Student: The target is the HicA-like toxin of a HicAB toxin-antitoxin system from Chromatiaceae.

Target sequence: MMVSTNPDVRALVRWALKQYPWLCLEPGSKHWRLRSERSQDFTPIPVSPSEFKVVKQLRAQIRRLAQQGRGLIDSKRR

Starting nanobody, numbered sequentially along the chain: QVQLVESGGGLVQAGGSLRLSCAASGFSLRYHNVHWYRQAPGKEREWVAAINYGTGITHYADSVKGRFTISRDNAKNTVYLQMNSLKPEDTAVYYCNVVARDSSGRLTNYWGQGTQVTVSA

The two are predicted to dock like this:
């Protein structure tokens, strides 16, 4: 399954999934999404980014998702 | 409707092995991270292991690393927890867990009923 044509993006996503057991991939309308199981939040994964800074931006979004609060595991009765 | 059913628990002597199963219906485990948790009497539910959807990357709590192995059989829509070198402190009810979207699109925790594991000294 190819979430991006950019090898740096693919490597970063693979690294994130290896570091954070509560991160997962899900299909979105135009892009794959990287999502935390600890919140309702996600970030789209760039398919073919043309700019170097897009990879740095994705890293920041991954850090944000991975460090979000208590999460859904403590949600009401479910 | 999502349903998870754990099985394979039982009584075993310390040093022994058990293999737990988590069978799913109403959705495909192929597309979800699957977690194992356990809960001992009088304690909070504790995360044990996970297998990542898509990549197959596995994760383990430090207390079980090297002794437990999580795996997935997509054809059987089932996740396994192989537990080796069992210790009395592994005694607990073991639950599998998936976070998935409900009919309203909201992320929701789904739990099985649990299976009891008892490790005698």
């Amino acid at each position: 399954m190819m979430v991006s044509t950019n090898p740096d993006v693919r490597a970063l996503v693979r690294w994130a999934l290896k570091q954070y057991p509560w991160l997962c991939l899900e299909p979105g309308s135009k892009h794959w999404r990287l999502r935390s199981e600890r919140s309702q939040d996600f970030t789209p994964i760039p398919v073919s980014p043309s700019e170097f800074k897009v990879v740095k931006q994705l890293r920041a979004q991954i850090r944000r998702l991975a460090q979000q609060g208590r999460g859904l595991i403590d949600s009401k009765r479910r | 409707q999502v349903q998870l059913v754990e099985s394979g628990g039982g009584l075993v002597q310390a040093g022994g092995s058990l293999r737990l199963s988590c069978a799913a219906s109403g959705f495909s485990l192929r597309y979800h991270n699957v977690h194992w948790y356990r809960q001992a009497p009088g304690k909070e539910r504790e995360w044990v292991a996970a297998i990542n959807y898509g990549t197959g990357i596995t994760h383990y709590a430090d207390s079980v690393k090297g002794r437990f192995t999580i795996s997935r059989d997509n054809a059987k829509n089932t996740v396994y927890l192989q537990m080796n070198s069992l210790k009395p402190e592994d005694t607990a009810v073991y639950y599998c867990n998936v976070v998935a979207r409900d009919s309203s699109g909201r992320l929701t925790n789904y739990w099985g009923q649990g299976t009891q594991v008892t490790v005698s000294a």

Tutor: Every structure and binding effect we discuss is predicted by computation, not measured.

Student: What does Leu107Asp, in the nanobody's CDR3, do in the first round?

Tutor: It is predicted to bind far worse. Leu107 lies against the target's Arg35 and Gln40, and its backbone hydrogen-bonds to Gln40. The variant has no reliable pose, but a short, charged side chain probably replaces that packing poorly, even beside an arginine.

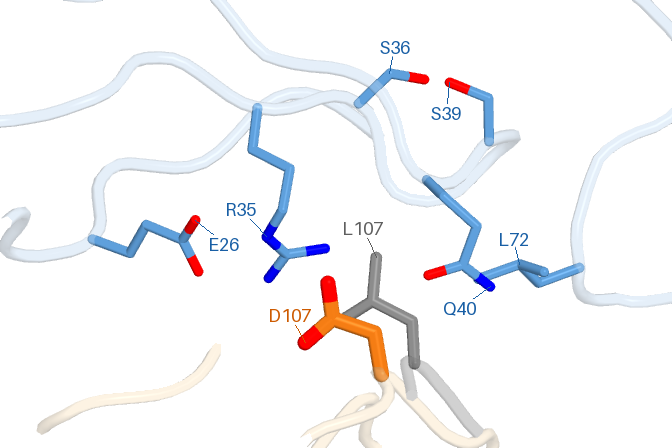
Leu107Asp overlaid on the earlier pose near target Arg35 and Gln40, with the old side chain gray, the new one orange and target residues blue. Throughout, dashed lines are the polar contacts of just the one model drawn; the text follows the consensus of the predictions, so the two can differ.

Student: What about His35Gly + Gly54Asn + Val99Ile?

Tutor: That ranks far worse, with no dependable placement. His35 in CDR1 hydrogen-bonds to the target's Glu37, Val99 packs against the same glutamate, and Gly54 only grazes the target. Glycine cannot supply the histidine's bond, a plausible cost, though the substitutions cannot be judged separately.

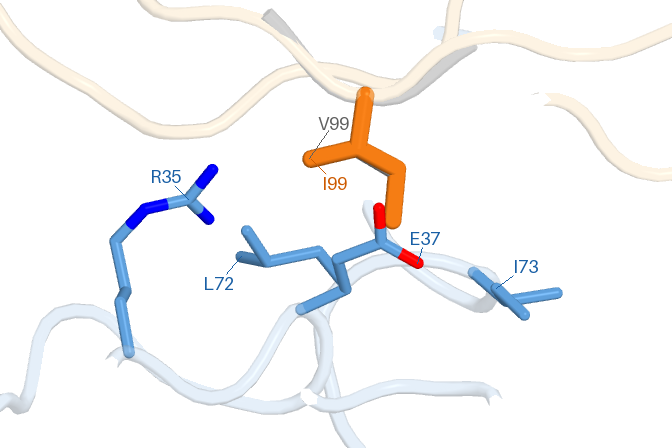
Val99Ile overlaid on the earlier pose near target Arg35, Glu37, Leu72 and Ile73.

Student: And Asn52Met + Ile57Trp + Tyr110Trp?

Tutor: This design ranks worse, and its pose is uncertain. In CDR2, Asn52 touches the target's Leu17 and hydrogen-bonds to its Leu23 backbone, while Ile57 rests on its Leu17 and Lys18. Methionine gives up the polar amide, and tryptophan may crowd that helix. Tyr110 has no lasting contact to lose.

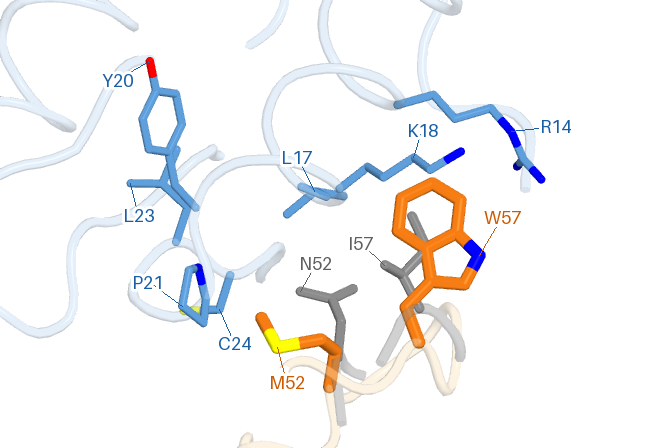
Ile57Trp and Asn52Met beside target Leu17, Lys18 and Leu23.

Student: How does His35Phe + Thr55Tyr + Arg101Tyr fare?

Tutor: Predicted binding is far worse, and no convincing pose emerges. Phenylalanine keeps a ring but cannot donate His35's hydrogen bond to the target's Glu37. Tyrosine cannot keep Arg101's salt bridge to the target's Glu26. Either loss could matter, as could added bulk where Thr55 brushes the target's Leu17.

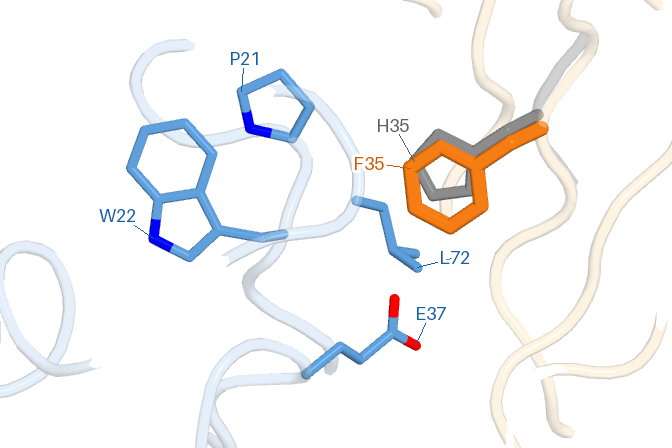
His35Phe among target Pro21, Trp22, Glu37 and Leu72.

Student: What happens with Ile57Arg + Val99Ser + Arg101Lys?

Tutor: It ranks far worse, without a trustworthy pose. Lysine preserves the charge at 101, but arginine at 57 would bring positive charge beside the target's Lys18, and serine offers less packing than Val99 against its Glu37. These are suspects only.

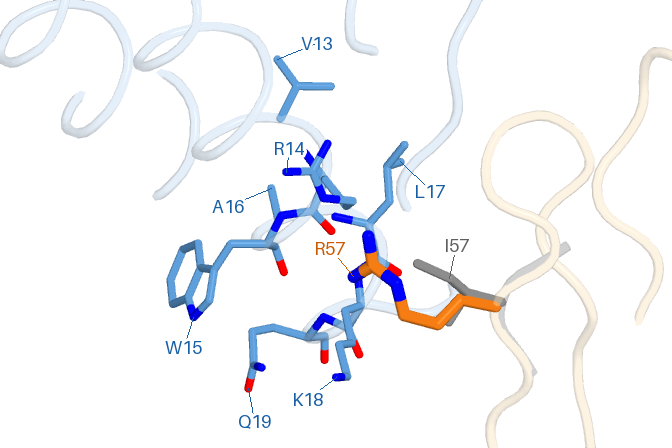
Ile57Arg overlaid on the earlier pose near target Arg14, Leu17 and Lys18.

Student: What does Arg106Pro do on its own?

Tutor: It is predicted to bind better and becomes the running best. Both residues merely skim the target's Gln40, but the pose moves. The nanobody's Tyr31 gains packing against the target's Met1, Pro27 and Trp32. Meanwhile Asn52 loses its backbone bond, Arg101 its salt bridge, and Tyr53 its contact with the target's Leu25. Proline may help indirectly, by stiffening CDR3 or removing a positive charge.

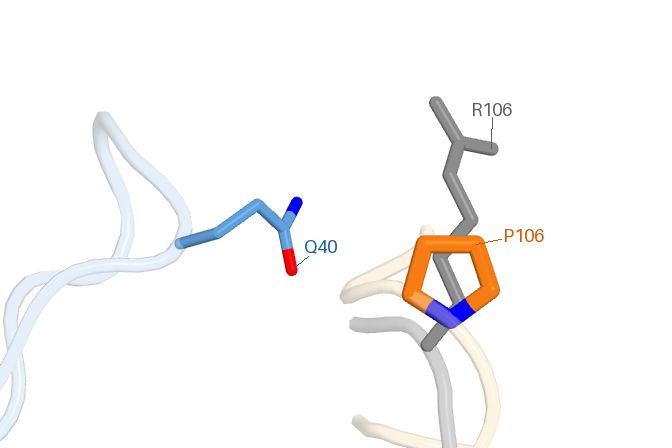
Arg106Pro beside target Gln40.

Student: Building on that, what about Tyr31Phe + Thr108Arg?

Tutor: The pair ranks worse. The pose shifts, Phe31 fails to hold the tyrosine's contacts, and Leu107 stops packing against the target's Gln40. Neither residue at 108 steadily touches the target. The lost packing may explain the decline, but either substitution could cause it.

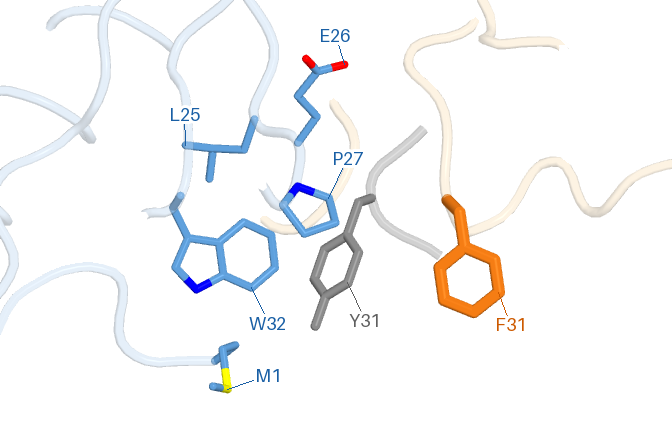
Tyr31Phe near target Met1, Pro27 and Trp32.

Student: And His32Asn + Thr55Val?

Tutor: This ranks better, and both are carried forward. His32 has no stable contact, whereas Asn32 hydrogen-bonds to the target's Arg35. In the shifted pose, the backbones of Tyr31 and Val99 also bond to that arginine, Arg101 moves away from it, and His35 packs against the target's Glu37. Val55 only lightly meets the target's Arg14, Leu17 and Leu25. The network around Arg35 is a likely benefit, though neither substitution is isolated.

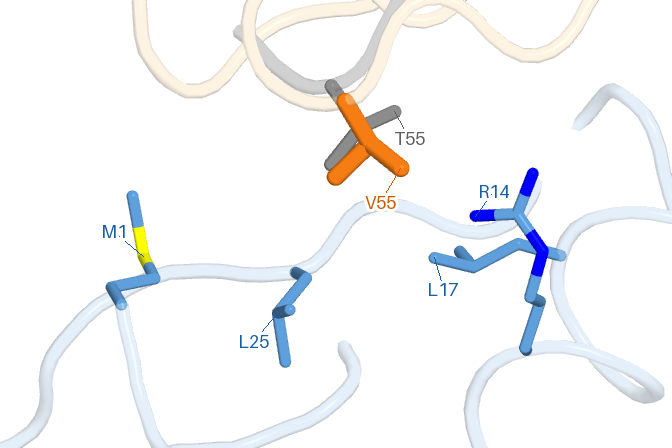
Thr55Val near target Met1, Arg14, Leu17 and Leu25.

Student: What comes of Asn33Thr + His35Tyr + Leu107Val?

Tutor: It is expected to bind far worse, with no settled pose. Asn33 hydrogen-bonds to the target's Glu37 and to the backbone of its Pro21 and Leu23. His35 also holds Glu37, while Leu107 now packs against the target's Glu37, Gln40 and Ile73. Threonine and valine may fall short of these partners, and tyrosine may overshoot.

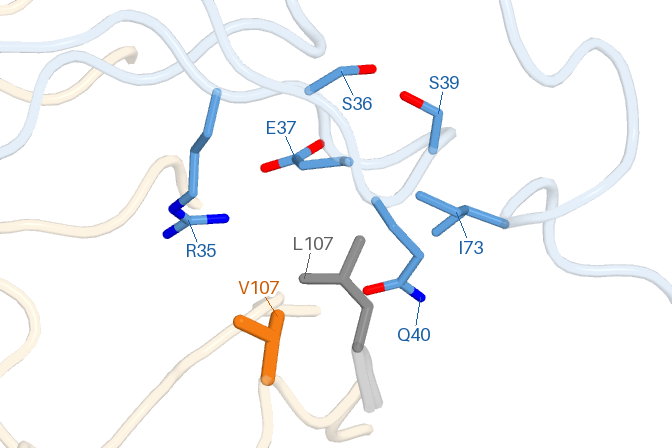
Leu107Val overlaid on the earlier pose near target Glu37, Gln40 and Ile73.

Student: How about Tyr31Phe + Pro106Leu + Thr108Arg?

Tutor: The combination ranks better and is the new running best. Phe31 retains the tyrosine's packing, now against the target's Glu26, Pro27 and Trp32, and its backbone bond to Arg35, so the hydroxyl seems dispensable here. Leu106 and Arg108 hardly touch the target. Arg101 regains its salt bridge to Glu26, although it again nears Arg35, and Leu107 leaves Glu37. Tyr31Phe + Thr108Arg ranked worse earlier, so the outcome apparently depends on Leu106, on Asn32 and Val55, or on their combination.

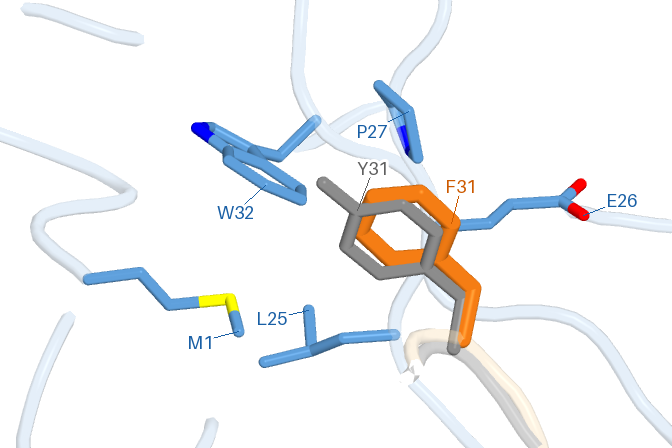
Tyr31Phe near target Glu26, Pro27 and Trp32.

Student: What does Val99Ser + Ala100Ile do to that design?

Tutor: It ranks far worse. Ser99 still meets the target's Glu37 but loses valine's packing against Ile73 and the backbone bond to Arg35. Ile100 makes no lasting contact. Phe31 and Leu107 also let go of Arg35, and Arg101 trades its salt bridge for a hydrogen bond to the target's Gln40. The few new contacts apparently cannot make up for the loosened hold on Arg35.

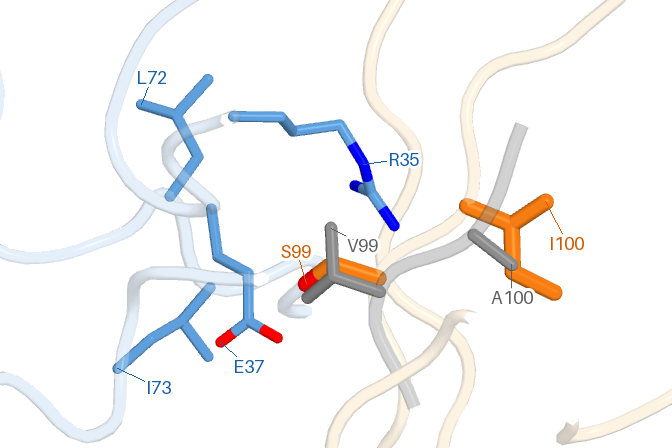
Val99Ser and Ala100Ile near target Arg35, Glu37, Leu72 and Ile73.

Student: And Leu107Lys alone?

Tutor: Predicted binding is about the same, so leucine stays. Lysine gives up packing against the target's Arg35 and Ile73, keeps the Gln40 contacts, and hydrogen-bonds to the target backbone at Ser36, Ser39 and Asp41. The nanobody's Trp111 loses touch with the target's Leu72. Unlike aspartate, lysine has a long hydrocarbon stem and a tip that donates to carbonyls, which may balance the losses.

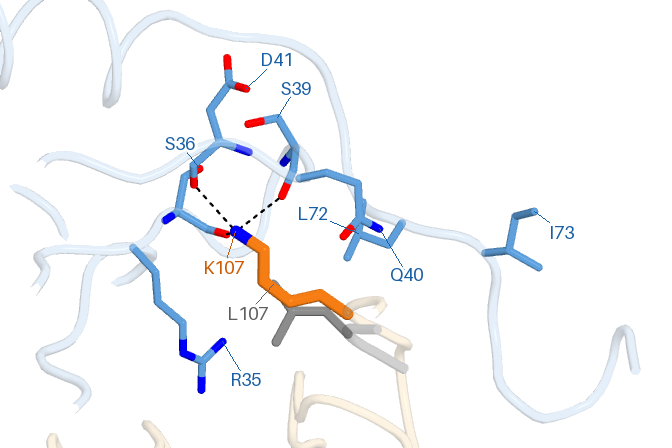
Leu107Lys near target Ser36, Ser39, Gln40 and Asp41.

Student: What about Asn52Phe + Asn97Ser + Leu106Met?

Tutor: That ranks far worse and yields no credible pose. All three original residues touch the target only lightly, so their contacts explain little. Asn52 sits close to the target's Leu17 and Leu23 through Leu25, where a phenyl ring might not fit.

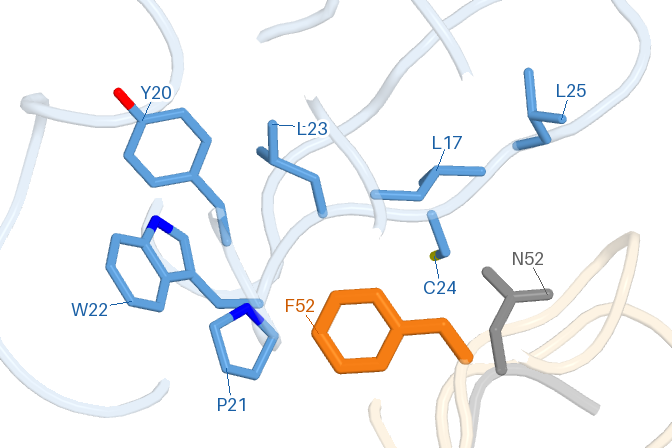
Asn52Phe overlaid on the earlier pose near target Leu17, Leu23, Cys24 and Leu25.

Student: Does Asp102Asn change anything?

Tutor: It ranks about level, and is not kept. Neither side chain steadily contacts the target, so this CDR3 charge seems to matter little.

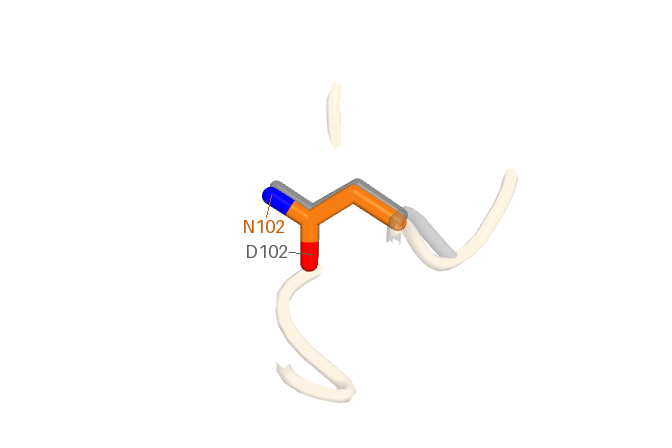
Asp102Asn, with no target residue close enough to draw.

Student: How does Asn52Pro + His59Gln + Leu106Ser do?

Tutor: It is predicted to bind far worse, with its placement unresolved. His59 hydrogen-bonds to the target backbone at Leu17 and Lys18 and packs against Lys18 and Pro21. Glutamine can donate bonds but lacks the flat ring, and proline could distort CDR2. Leu106 has little contact to lose.

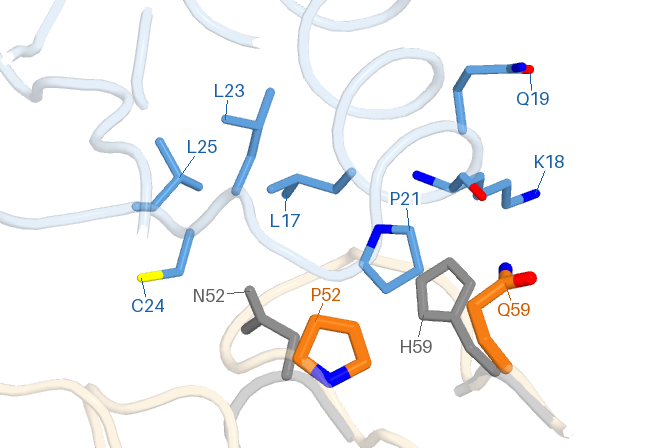
His59Gln and Asn52Pro overlaid on the earlier pose near target Leu17, Lys18, Pro21 and Leu23.

Student: And His59Tyr + Val99Ile?

Tutor: These rank far worse too, with no reliable pose. Tyrosine keeps a ring at 59 but places its donor farther out, perhaps missing the target backbone. Isoleucine adds a carbon where Val99 already fits against the target's Glu37 and Ile73. Either could be responsible.

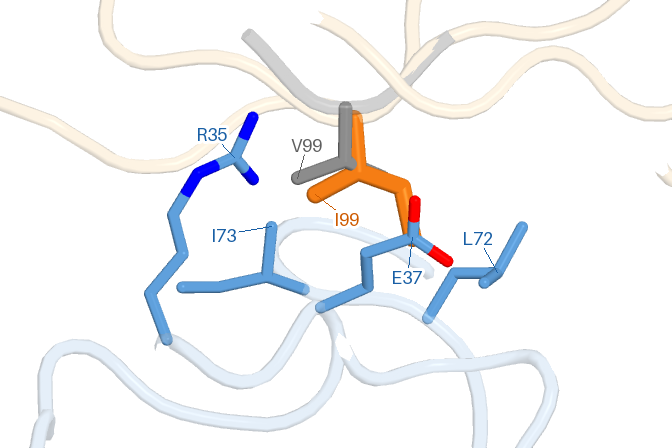
Val99Ile overlaid on the earlier pose near target Arg35, Glu37 and Ile73.

Student: What follows from Asn52Ser + His59Trp + Asn109His?

Tutor: The design ranks far worse. Of the histidine's contacts, Trp59 keeps only packing against the target's Pro21. His109 touches the target's Asp74, replacing Asn109's packing against Leu72 and hydrogen bond to the Ile73 backbone. Ser52 has no firm contact, while Asn33 loses the target's Glu37 and Val99 its Ile73. The interface seems to loosen at several places together.

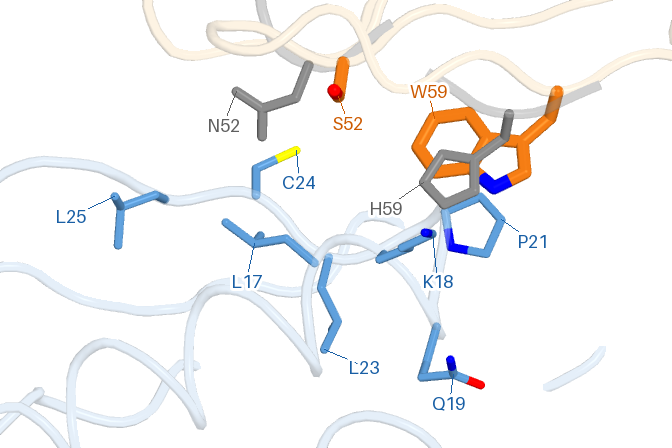
His59Trp and Asn52Ser near target Leu17, Lys18, Pro21 and Leu23.

Student: What about Phe31Val + Gly54Tyr?

Tutor: It is predicted to bind worse. Tyr54 gains packing against the target's Arg14, Leu17 and Leu25, where glycine makes no steady contact. But Val31 loses the ring's packing against the target's Glu26, Pro27 and Trp32, plus the backbone bond to Arg35, and Val99 slips off Ile73. The new patch apparently does not repay those losses.

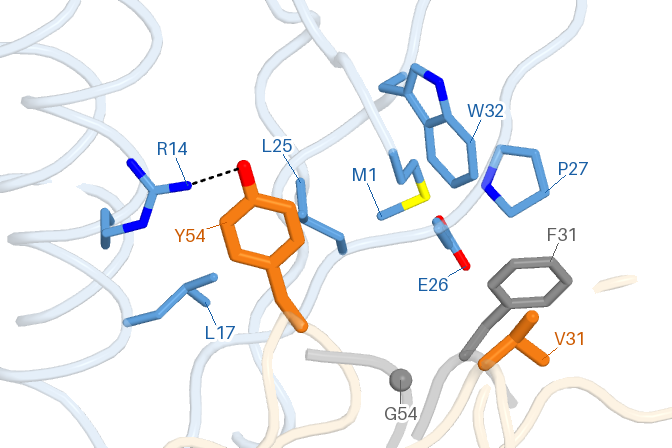
Phe31Val and Gly54Tyr near target Arg14, Leu17, Leu25, Pro27 and Trp32.

Student: And Ser28Thr?

Tutor: The ranking is essentially unchanged, and serine stays. Neither residue at this CDR1 position keeps contact with the target, so the extra methyl probably has nothing to act on.

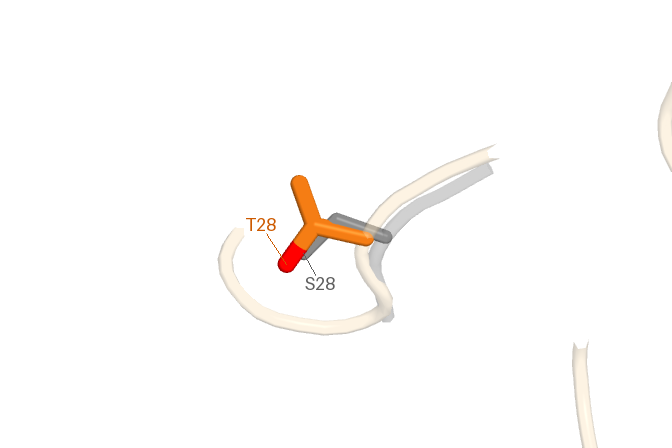
Ser28Thr, with no target residue within drawing range.

Student: Which design is best overall?

Tutor: The one from round ten, which ranks far better than the start and has a confidently predicted interface. Relative to the start, it carries Tyr31Phe + His32Asn + Thr55Val + Arg106Leu + Thr108Arg.

Final sequence: QVQLVESGGGLVQAGGSLRLSCAASGFSLRFNNVHWYRQAPGKEREWVAAINYGVGITHYADSVKGRFTISRDNAKNTVYLQMNSLKPEDTAVYYCNVVARDSSGLLRNYWGQGTQVTVSA

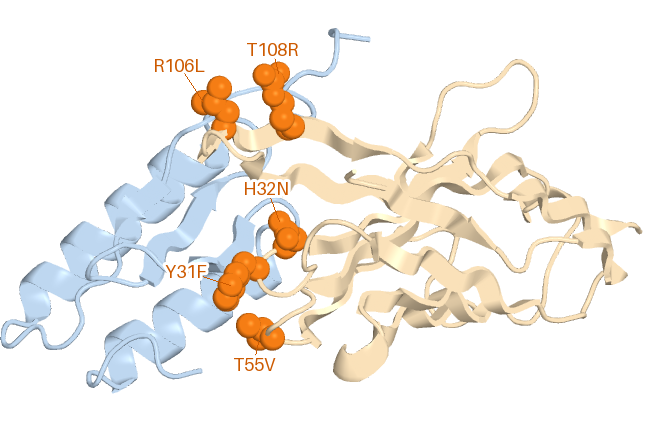
The whole final complex, target pale blue and nanobody pale orange, with side chains that differ from the start as orange spheres.

Student: So what does this target want from a binder?

Tutor: The predictions favor polar partners for its Arg35 and Glu37. Asn32 and the backbones at 31 and 99 bond to the arginine, while Asn33 and His35 hold the glutamate. His59, Asn33 and Asn109 add hydrogen bonds to the target's backbone, and Arg101 pairs with its Glu26.

Around these, they favor fitted packing: an aromatic ring at 31 against the target's Pro27 and Trp32, isoleucine at 57 on its Leu17 and Lys18, valine at 99 against its Glu37 and Ile73, and framework Tyr37 and Trp111 on its Leu72. Position 107 accepts leucine or lysine, whereas aspartate is the clearest thing to avoid.

They also disfavor replacing His35, Asn52, His59 or Val99, although those substitutions always come with others, so individual blame is uncertain. Positions 28 and 102 tolerate conservative swaps, while 106 shows that a residue with almost no contact can still change the predicted fit.